The antibody covered a mostly helical surface of its target, a MafI family immunity protein from Alteromonadales. One helix and the short loop after it formed the middle of this patch, where exposed hydrophobic side chains lay among polar and charged ones.

Target sequence: MSTTEKWKLISEELLAAYKLLPSDIKESDFGYSKEDFLHYLSVNELRLAMEELDGVMENNISPGVLFWEHMINAANLMNRPEHATKYERFKIAT

Starting antibody Fv: VH: QVQLVQSGAEVKKPGSSVKVSCKASGGSFILHYISWVRQAPGQGLEYLGYILPIYDAIRYNQKFKGRVTITADKSTSTAYMELSSLRSEDTAVYYCARLGTAPLADDNRAYWGQGTMVTVSS VL: DVVMTQSPLSLPVTLGQPASISCRSSQSLVNEWGENFLYWFQQRPGQSPRRLIYKASIRDSGVPDRFSGSGSGTDFTLKISRVEAEDVGVYYCMQSKTSILTFGQGTKLEIK

Folding the sequences together gives this model.
Amino acid sequence: MSTTEKWKLISEELLAAYKLLPSDIKESDFGYSKEDFLHYLSVNELRLAMEELDGVMENNISPGVLFWEHMINAANLMNRPEHATKYERFKIAT
Amino acid sequence: QVQLVQSGAEVKKPGSSVKVSCKASGGSFILHYISWVRQAPGQGLEYLGYILPIYDAIRYNQKFKGRVTITADKSTSTAYMELSSLRSEDTAVYYCARLGTAPLADDNRAYWGQGTMVTVSS
Amino acid sequence: DVVMTQSPLSLPVTLGQPASISCRSSQSLVNEWGENFLYWFQQRPGQSPRRLIYKASIRDSGVPDRFSGSGSGTDFTLKISRVEAEDVGVYYCMQSKTSILTFGQGTKLEIK
Repeated sequence: MSTTEKWKLISEELLAAYKLLPSDIKESDFGYSKEDFLHYLSVNELRLAMEELDGVMENNISPGVLFWEHMINAANLMNRPEHATKYERFKIAT
Repeated sequence: QVQLVQSGAEVKKPGSSVKVSCKASGGSFILHYISWVRQAPGQGLEYLGYILPIYDAIRYNQKFKGRVTITADKSTSTAYMELSSLRSEDTAVYYCARLGTAPLADDNRAYWGQGTMVTVSS
Repeated sequence: DVVMTQSPLSLPVTLGQPASISCRSSQSLVNEWGENFLYWFQQRPGQSPRRLIYKASIRDSGVPDRFSGSGSGTDFTLKISRVEAEDVGVYYCMQSKTSILTFGQGTKLEIK
């Protein structure tokens, strides 16, 4: 798998997670936002996009198991096991 | 052949508002950032903000926050920029553009509208 | 805001000679993979801008190969190897690393 194909696959996982966000998102205390997430994707800052999306949820009920599965998939594709472990915990707590 | 076609020139009085339209054709509208940029006579380019229509994701340059409103009508593939409380300093050509930074589409090409001259009479 | 600073602001050039335009950003425009979110636009008199270069160094389709871009991080350059009469206009750099895009002041290229 080429580097470009890998980045596209990571972006698709993160967008799939994003699409599972509820319409009534409560505001983040630290300024995480859907706009910043989309921007980080647009400049290929995939770690920042993943962390932003995680942060958007900080004051919200879990969006469900499928959301965290996409986040785990993205983290694994990025070879970021600490993120994947964190998201596994959030998936189990759902 | 993506095209961005803007509404015609306008002459406005200070304190009024203007709404410029930007109709997209020849490509996917909702998956691309639509940006607004202005250029005062003899001056450089100044960014106003954007909309990503599929999600109504909108950002404004803080310089214009409170006076600029950017919207889109997905059914007509048309974006709008409204600037309120007009001053003589707002006299400029206003452009809409796709600047090629969309996260949701494969096409990264840039397209600019023809520009809309807005003159605020003194 | 990311401040974009161009030099020179006025660039008179003899036809057929090279031209070089510098653009400096107040913040790094490179991502973790080495991509630079720096763009060059040309605005001919009375026309809308046209993108020439994206990602610092990649020419758009239909842009003559006498145009080249280079640089990384905060320092970028647009070069025209042999200026032609049709190259008259104003050249702008722009960054997209932040969600609010910013332009350089412009460099007016004229044939002397």

Nothing was tested at the bench, so all structures and effects on binding here are computed predictions. Antibody residues are marked HC (heavy chain) or LC (light chain) and numbered sequentially along each chain, while unmarked residues belong to the target. Each trial was built on, and compared with, the best design up to that point, called the current lead.

## Trial 1: HC 50 and LC 35

Versus the starting design, HC Tyr50Phe + LC Glu35Ser was predicted to bind far worse. HC Tyr50, in CDR-H2, had only grazed the target's Glu35, whereas LC Glu35, in CDR-L1, had formed a hydrogen bond with Asn44. The variant gave no reliable model of the complex. Serine may have been too short to reach Asn44, but the loss of the tyrosine hydroxyl could also have mattered.

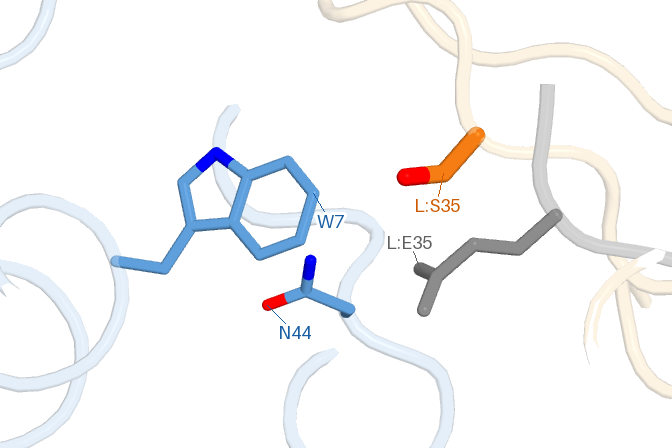
LC Glu35Ser is shown near Trp7 and Asn44, with the old side chain gray, the new one orange and target residues blue. In every panel, a dashed line is a polar contact in that particular model; the description keeps to bonds found in a majority of the models.

## Trial 2: LC 37

The LC Phe37Leu variant was predicted to bind about as well as the current lead. Leucine rested against Val43 just as phenylalanine had, suggesting that this CDR-L1 contact did not require a ring. Elsewhere, HC Pro103 reached Val43 and LC Glu32 gained backbone-mediated hydrogen bonds with Glu45 and Arg47, while LC Lys97 stopped packing against Glu45. The replacement was set aside.

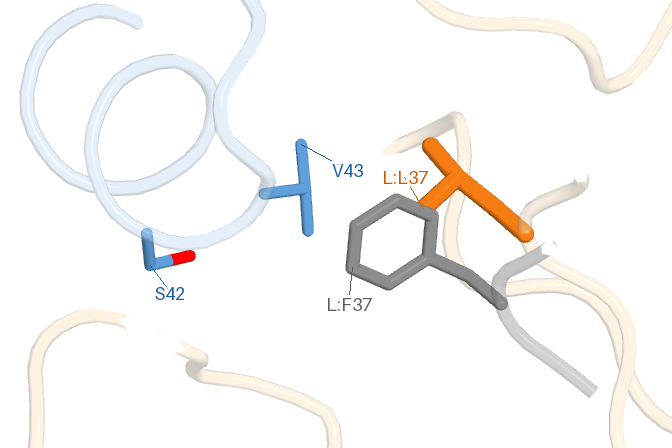
LC Phe37Leu is shown beside target Ser42 and Val43.

## Trial 3: LC 32

As a result of LC Glu32His, predicted affinity fell. This CDR-L1 glutamate had sat near the like charge of Glu45 but had also formed a salt bridge with Arg80. The variant could not be placed with confidence. Losing the attraction to arginine plausibly cost more than a largely neutral histidine saved in repulsion.

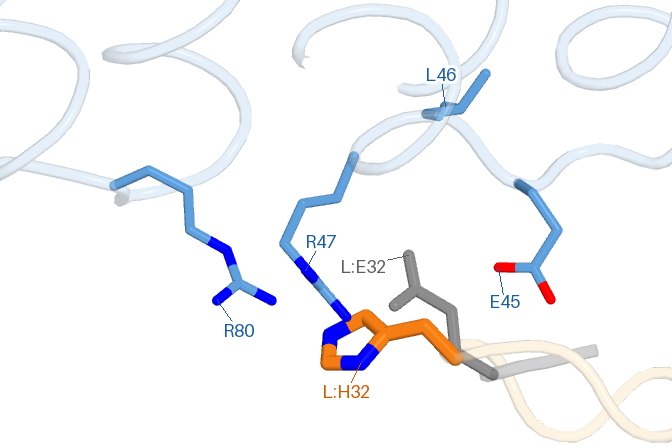
LC Glu32His appears with target Glu45, Leu46, Arg47 and Arg80.

## Trial 4: HC 33

The outcome of HC Tyr33Pro was a large loss of computed binding. The tyrosine, in CDR-H1, had lightly brushed Leu38, His39 and Ser42 on the central helix, and no dependable complex emerged without it. Proline both removes the aromatic side chain and constrains the backbone, so either change could have been responsible.

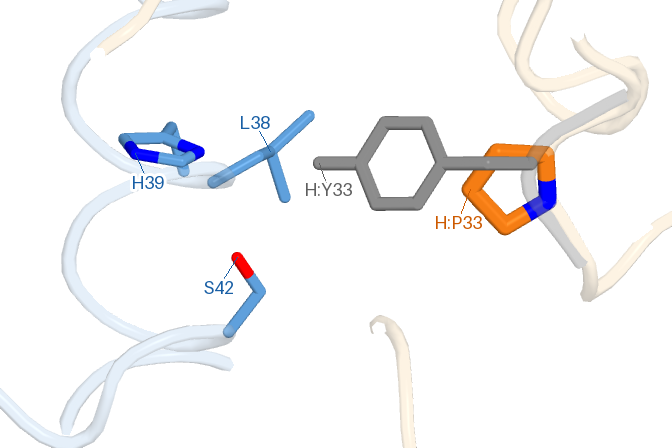
HC Tyr33Pro is overlaid on the earlier design's pose, near target Leu38, His39 and Ser42.

## Trial 5: HC 33

Compared with the current lead, HC Tyr33His was predicted to bind far worse. Again the model could not settle on how the partners met. Histidine retains a ring and leaves the backbone free, which suggested that tyrosine's size or hydroxyl mattered more than its light contacts with the helix implied.

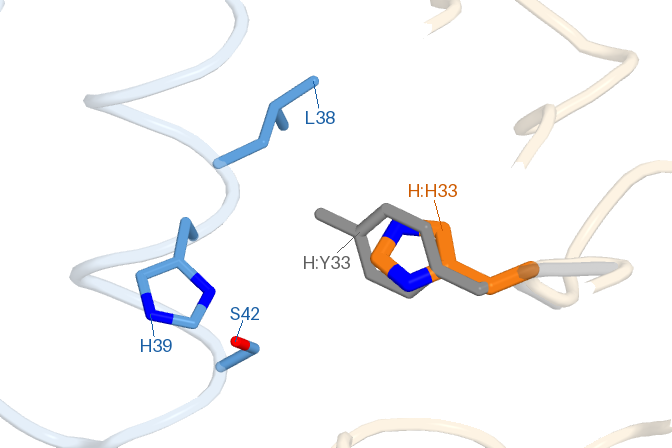
HC Tyr33His is laid onto the earlier design's pose, with target Leu38, His39 and Ser42.

## Trial 6: HC 50 and LC 37

The HC Tyr50Ser + LC Phe37Asp variant was expected to bind much more weakly. It lost the ring near target Glu35 and the ring against Val43, and its bound arrangement was uncertain. Burying a carboxylate against valine strips away water without supplying a polar partner. That was one likely cost, though the two replacements could not be judged separately.

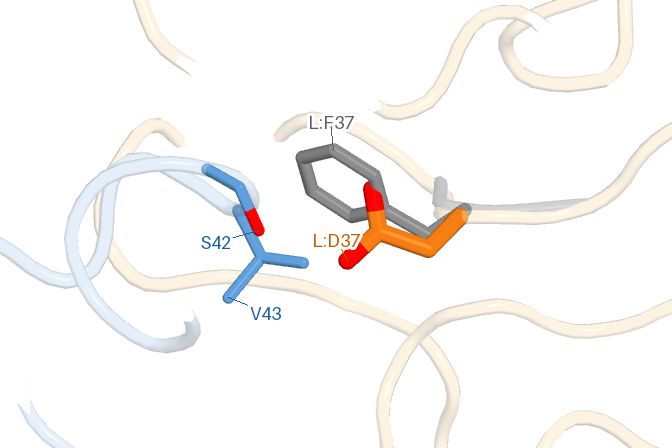
LC Phe37Asp is superimposed on the earlier design's pose, beside target Ser42 and Val43.

## Trial 7: LC 35

With LC Glu35Asn, modelled affinity dropped sharply. The glutamate had hydrogen-bonded to Asn44, and no trustworthy structure showed what replaced that contact. Asparagine can also form hydrogen bonds but, like the serine of trial 1, is shorter and uncharged. Reach, charge or both therefore seemed important.

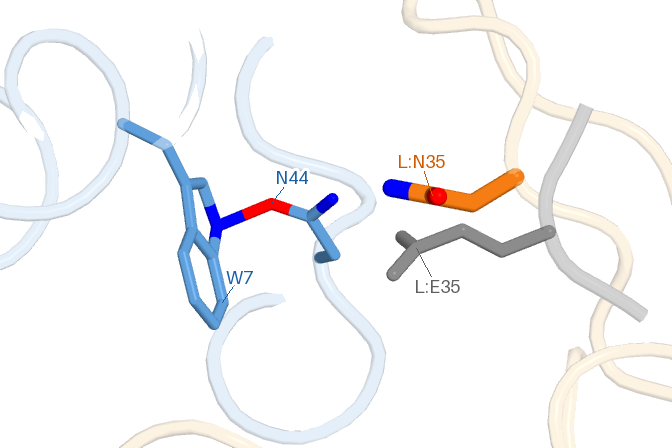
LC Glu35Asn is drawn with target Trp7 and Asn44.

## Trial 8: HC 55

HC Tyr55Trp led to a large predicted loss of binding. This CDR-H2 tyrosine had lain against Tyr18 and Leu38 and made a backbone hydrogen bond to Lys34. The variant had no well-defined placement, perhaps because the broader indole did not fit the space that tyrosine had filled.

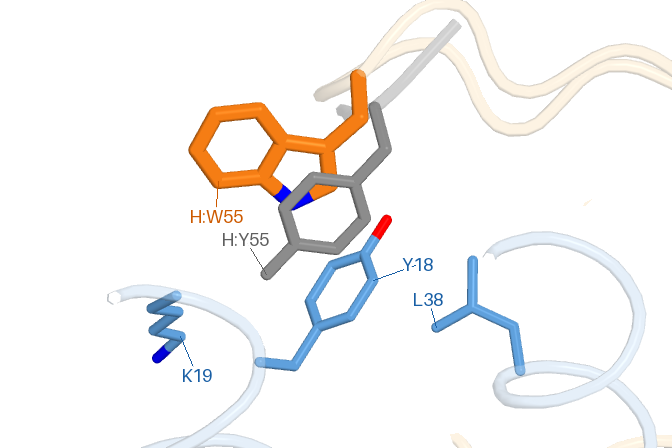
HC Tyr55Trp is overlaid on the earlier design's pose, among target Tyr18, Lys19 and Leu38.

## Trial 9: HC 101 and LC 33

Versus the current lead, still the starting design, HC Thr101Asp + LC Trp33Val was predicted to bind better. In CDR-H3, aspartate skimmed Ser42 much as threonine had. In CDR-L1, tryptophan had packed against Trp7 and Asn44, and valine kept the Trp7 contact. HC Pro103 now met Leu38, while LC Glu32 gained a backbone hydrogen bond to Glu45 and packing against Arg47.

The smaller valine may have let the loops settle closer, but neither replacement was tried alone. Both were carried forward in the new lead.

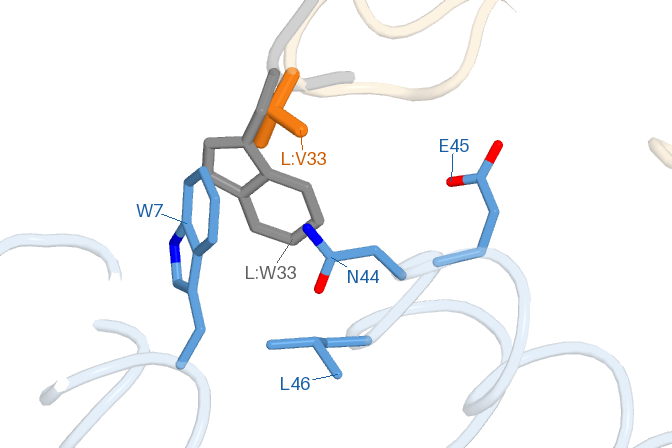
LC Trp33Val is shown with target Trp7, Asn44, Glu45 and Leu46.

## Trial 10: HC 104

The HC Leu104Tyr variant bound worse in the prediction. Both side chains at this CDR-H3 position contacted Leu15. HC Tyr33 gained a hydrogen bond to the Leu38 backbone and HC Tyr55 reached Leu15, but HC Pro103 lost its packing against Leu38. The larger, more polar ring may have shifted the loop at a cost that the new contacts did not repay.

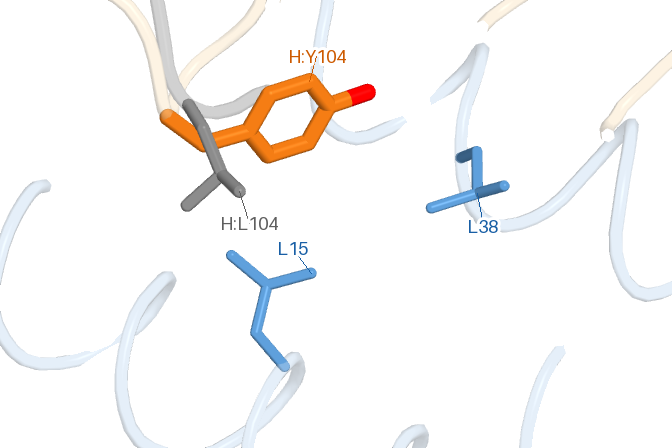
HC Leu104Tyr appears near target Leu15 and Leu38.

## Trial 11: HC 52

As a result of HC Leu52Trp, predicted affinity fell steeply. Leucine in CDR-H2 had scarcely reached Leu38, whereas tryptophan packed against it. HC Tyr33 gained packing and a hydrogen bond with Ser42, and HC Tyr55 met Leu15, but HC Pro103 again lost its contact with Leu38. Crowding was possible, although the contacts did not explain so large a loss.

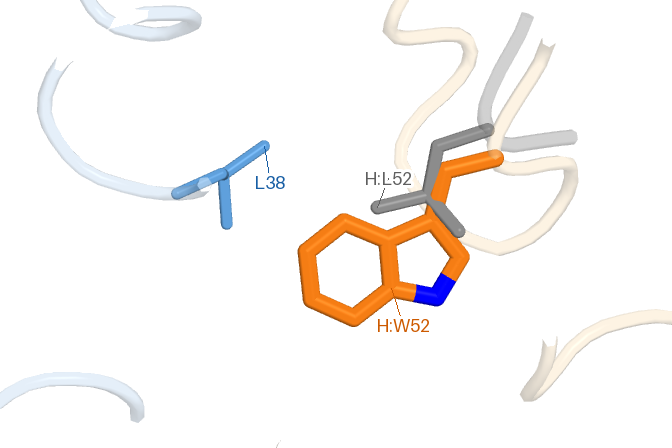
HC Leu52Trp is drawn beside target Leu38.

## Trial 12: HC 102

The outcome of HC Ala102Ser was a gain in computed binding. Alanine and serine both made only glancing contact with Ser42, so the contacts offered no explanation. The hydroxyl might have suited a solvent-exposed spot or steadied CDR-H3. This variant became the current lead.

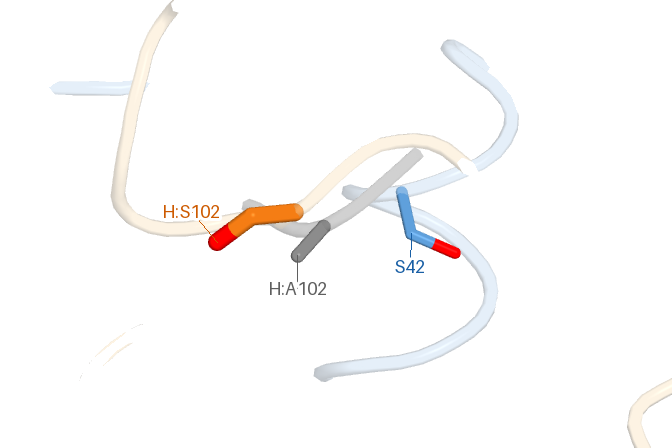
HC Ala102Ser is shown next to target Ser42.

## Trial 13: LC 37

Against the current lead, LC Phe37Leu was predicted to bind better, and it was kept. Leucine again preserved the packing against Val43. HC Tyr33 gained a hydrogen bond to the His39 backbone, and LC Glu32 packed against Leu46 and bonded to its backbone. In exchange, LC Glu32 lost a salt bridge with Arg47, and LC Lys97 its packing against Glu45.

The same replacement had made no real difference in trial 2. Its value apparently depended on the changes adopted since, which shows why a neutral replacement can deserve another test in a new background.

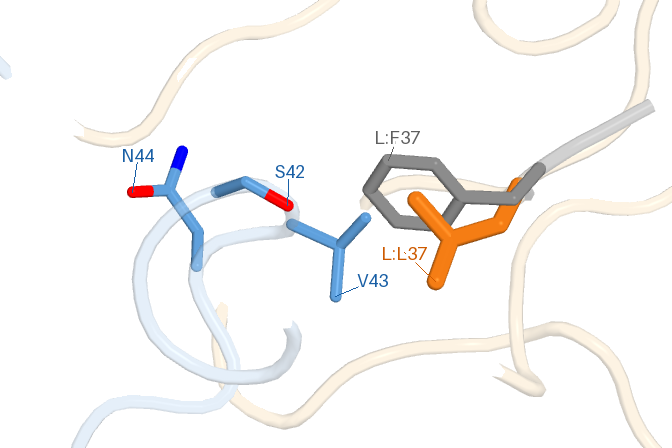
LC Phe37Leu appears with target Ser42, Val43 and Asn44.

## Trial 14: HC 57

The HC Ala57Val variant was expected to bind about as well as the current lead. Valine turned this CDR-H2 position's marginal contacts with target Glu35 and Leu38 into proper packing. There seemed to be room for the extra bulk but little reward for it, and alanine stayed.

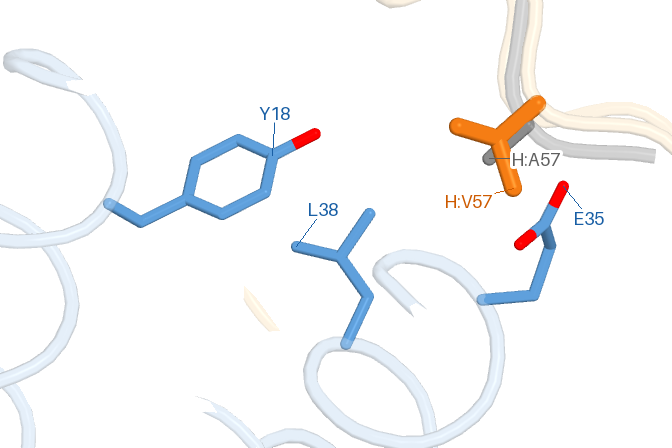
HC Ala57Val is drawn with target Tyr18, Glu35 and Leu38.

## Trial 15: HC 52

With HC Leu52Lys, much of the modelled affinity was lost. Leucine had sat at the edge of contact with Leu38, and the lysine variant yielded no convincing complex. Together with the tryptophan result, this suggested a site suited to a medium-sized nonpolar side chain and intolerant of bulk or positive charge.

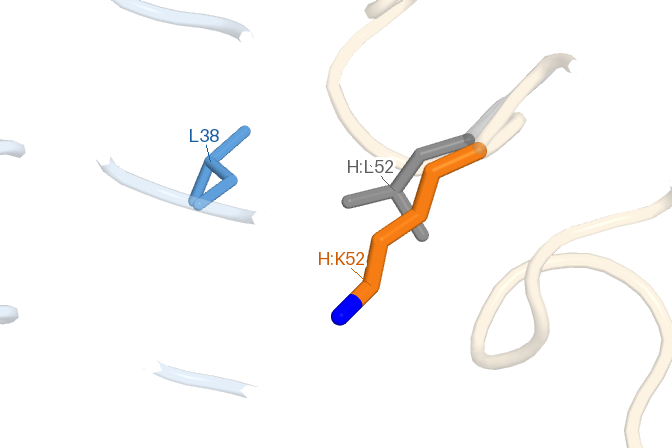
HC Leu52Lys is shown near target Leu38.

## Trial 16: HC 101

HC Asp101Glu produced no real change in predicted binding. Aspartate by now packed against Ser42, while the longer glutamate only brushed it. That close contact thus appeared dispensable, at least with the charge preserved. Aspartate was retained.

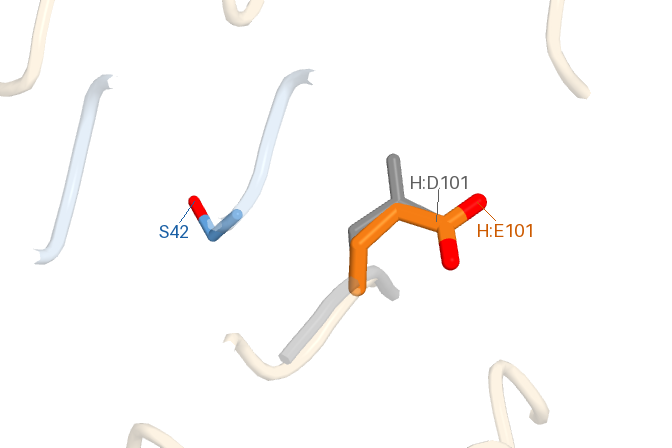
HC Asp101Glu appears beside target Ser42.

## Trial 17: HC 33

Versus the current lead, HC Tyr33His was predicted to bind far worse. Tyrosine had hydrogen-bonded to the backbone of Leu38 and His39, whereas histidine merely grazed those residues and Ser42. Among other shifts, LC Lys97 lost its backbone hydrogen bond to His39 and LC Thr98 gained one. Histidine was probably too short to stand in for the tyrosine hydroxyl, in keeping with trials 4 and 5.

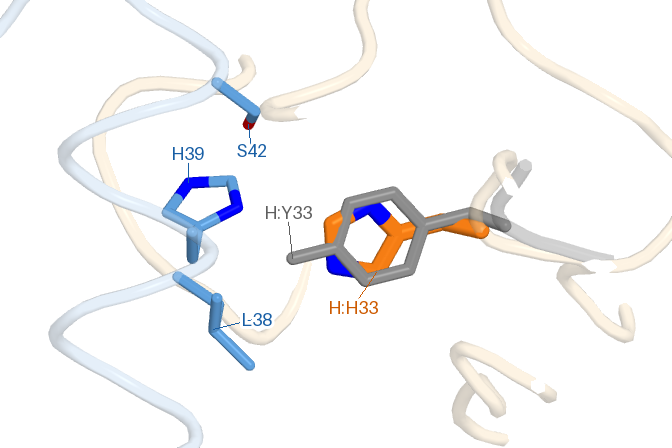
HC Tyr33His is drawn with target Leu38, His39 and Ser42.

## Trial 18: HC 103 and LC 33

The HC Pro103Tyr + LC Val33Leu variant was computed to bind worse. Proline had nestled against Leu38, Leu41 and Ser42. Tyrosine instead lay against Trp7, Ser42 and Asn44, with a main-chain hydrogen bond to Ser42 and a hydrogen bond to Asn44. At LC 33, leucine kept valine's contacts with Trp7 and Asn44.

Meanwhile, HC Leu104 moved from Leu15 to Leu38 and Leu41, and HC Asp106 lost its salt bridge with Lys8. Removing the rigid proline may have rearranged CDR-H3, though an effect of the LC replacement could not be excluded.

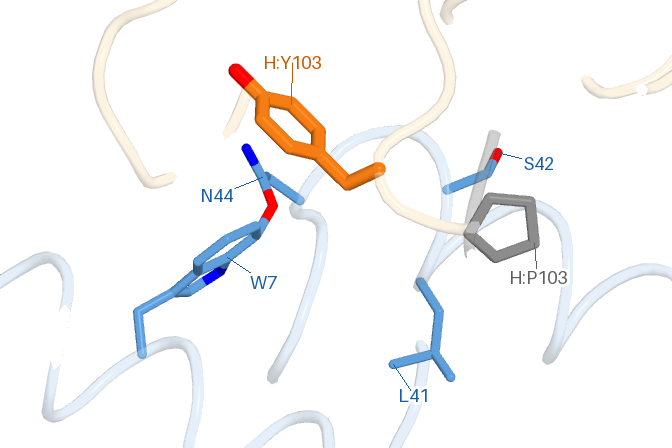
HC Pro103Tyr is shown with the old binder laid onto the new pose, near target Trp7, Leu41, Ser42 and Asn44.

## The best design and its interface

The best design was the lead from trial 13, carrying HC Thr101Asp + HC Ala102Ser + LC Trp33Val + LC Phe37Leu. It was predicted to bind far better than the start, with a confidently modelled interface.

Final antibody Fv: VH: QVQLVQSGAEVKKPGSSVKVSCKASGGSFILHYISWVRQAPGQGLEYLGYILPIYDAIRYNQKFKGRVTITADKSTSTAYMELSSLRSEDTAVYYCARLGDSPLADDNRAYWGQGTMVTVSS VL: DVVMTQSPLSLPVTLGQPASISCRSSQSLVNEVGENLLYWFQQRPGQSPRRLIYKASIRDSGVPDRFSGSGSGTDFTLKISRVEAEDVGVYYCMQSKTSILTFGQGTKLEIK

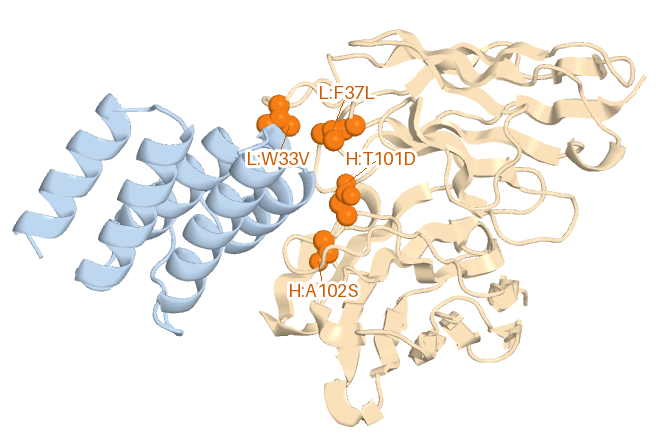
The whole final complex is shown with the target pale blue, the antibody pale orange and side chains that differ from the start as orange spheres.

Over the target's helices, the predictions favored closely matched side chains: HC Tyr33 to reach the backbone of Leu38 and His39, HC Tyr55 against Tyr18 and Leu38, compact HC Pro103 on the central helix, and aliphatic HC Leu104 against Leu15. Salt bridges from HC Arg59 to Asp36, HC Asp106 to Lys8 and LC Lys97 to Glu45 accompanied these contacts, although those positions were never varied.

Around the target's loop, the predictions favored glutamates at LC 32 and LC 35 for hydrogen bonding, and modest aliphatic side chains at LC 33 and LC 37 against Trp7 and Val43. Near Ser42, they preferred serine to alanine at HC 102 and accepted either acidic residue at HC 101, with the gain from HC Asp101 and LC Val33 established only as a pair. They weighed against replacing HC Tyr33, shortening or neutralizing those LC glutamates, enlarging HC 52, HC 55 or HC 104, and placing a positive charge at HC 52 beside Leu38.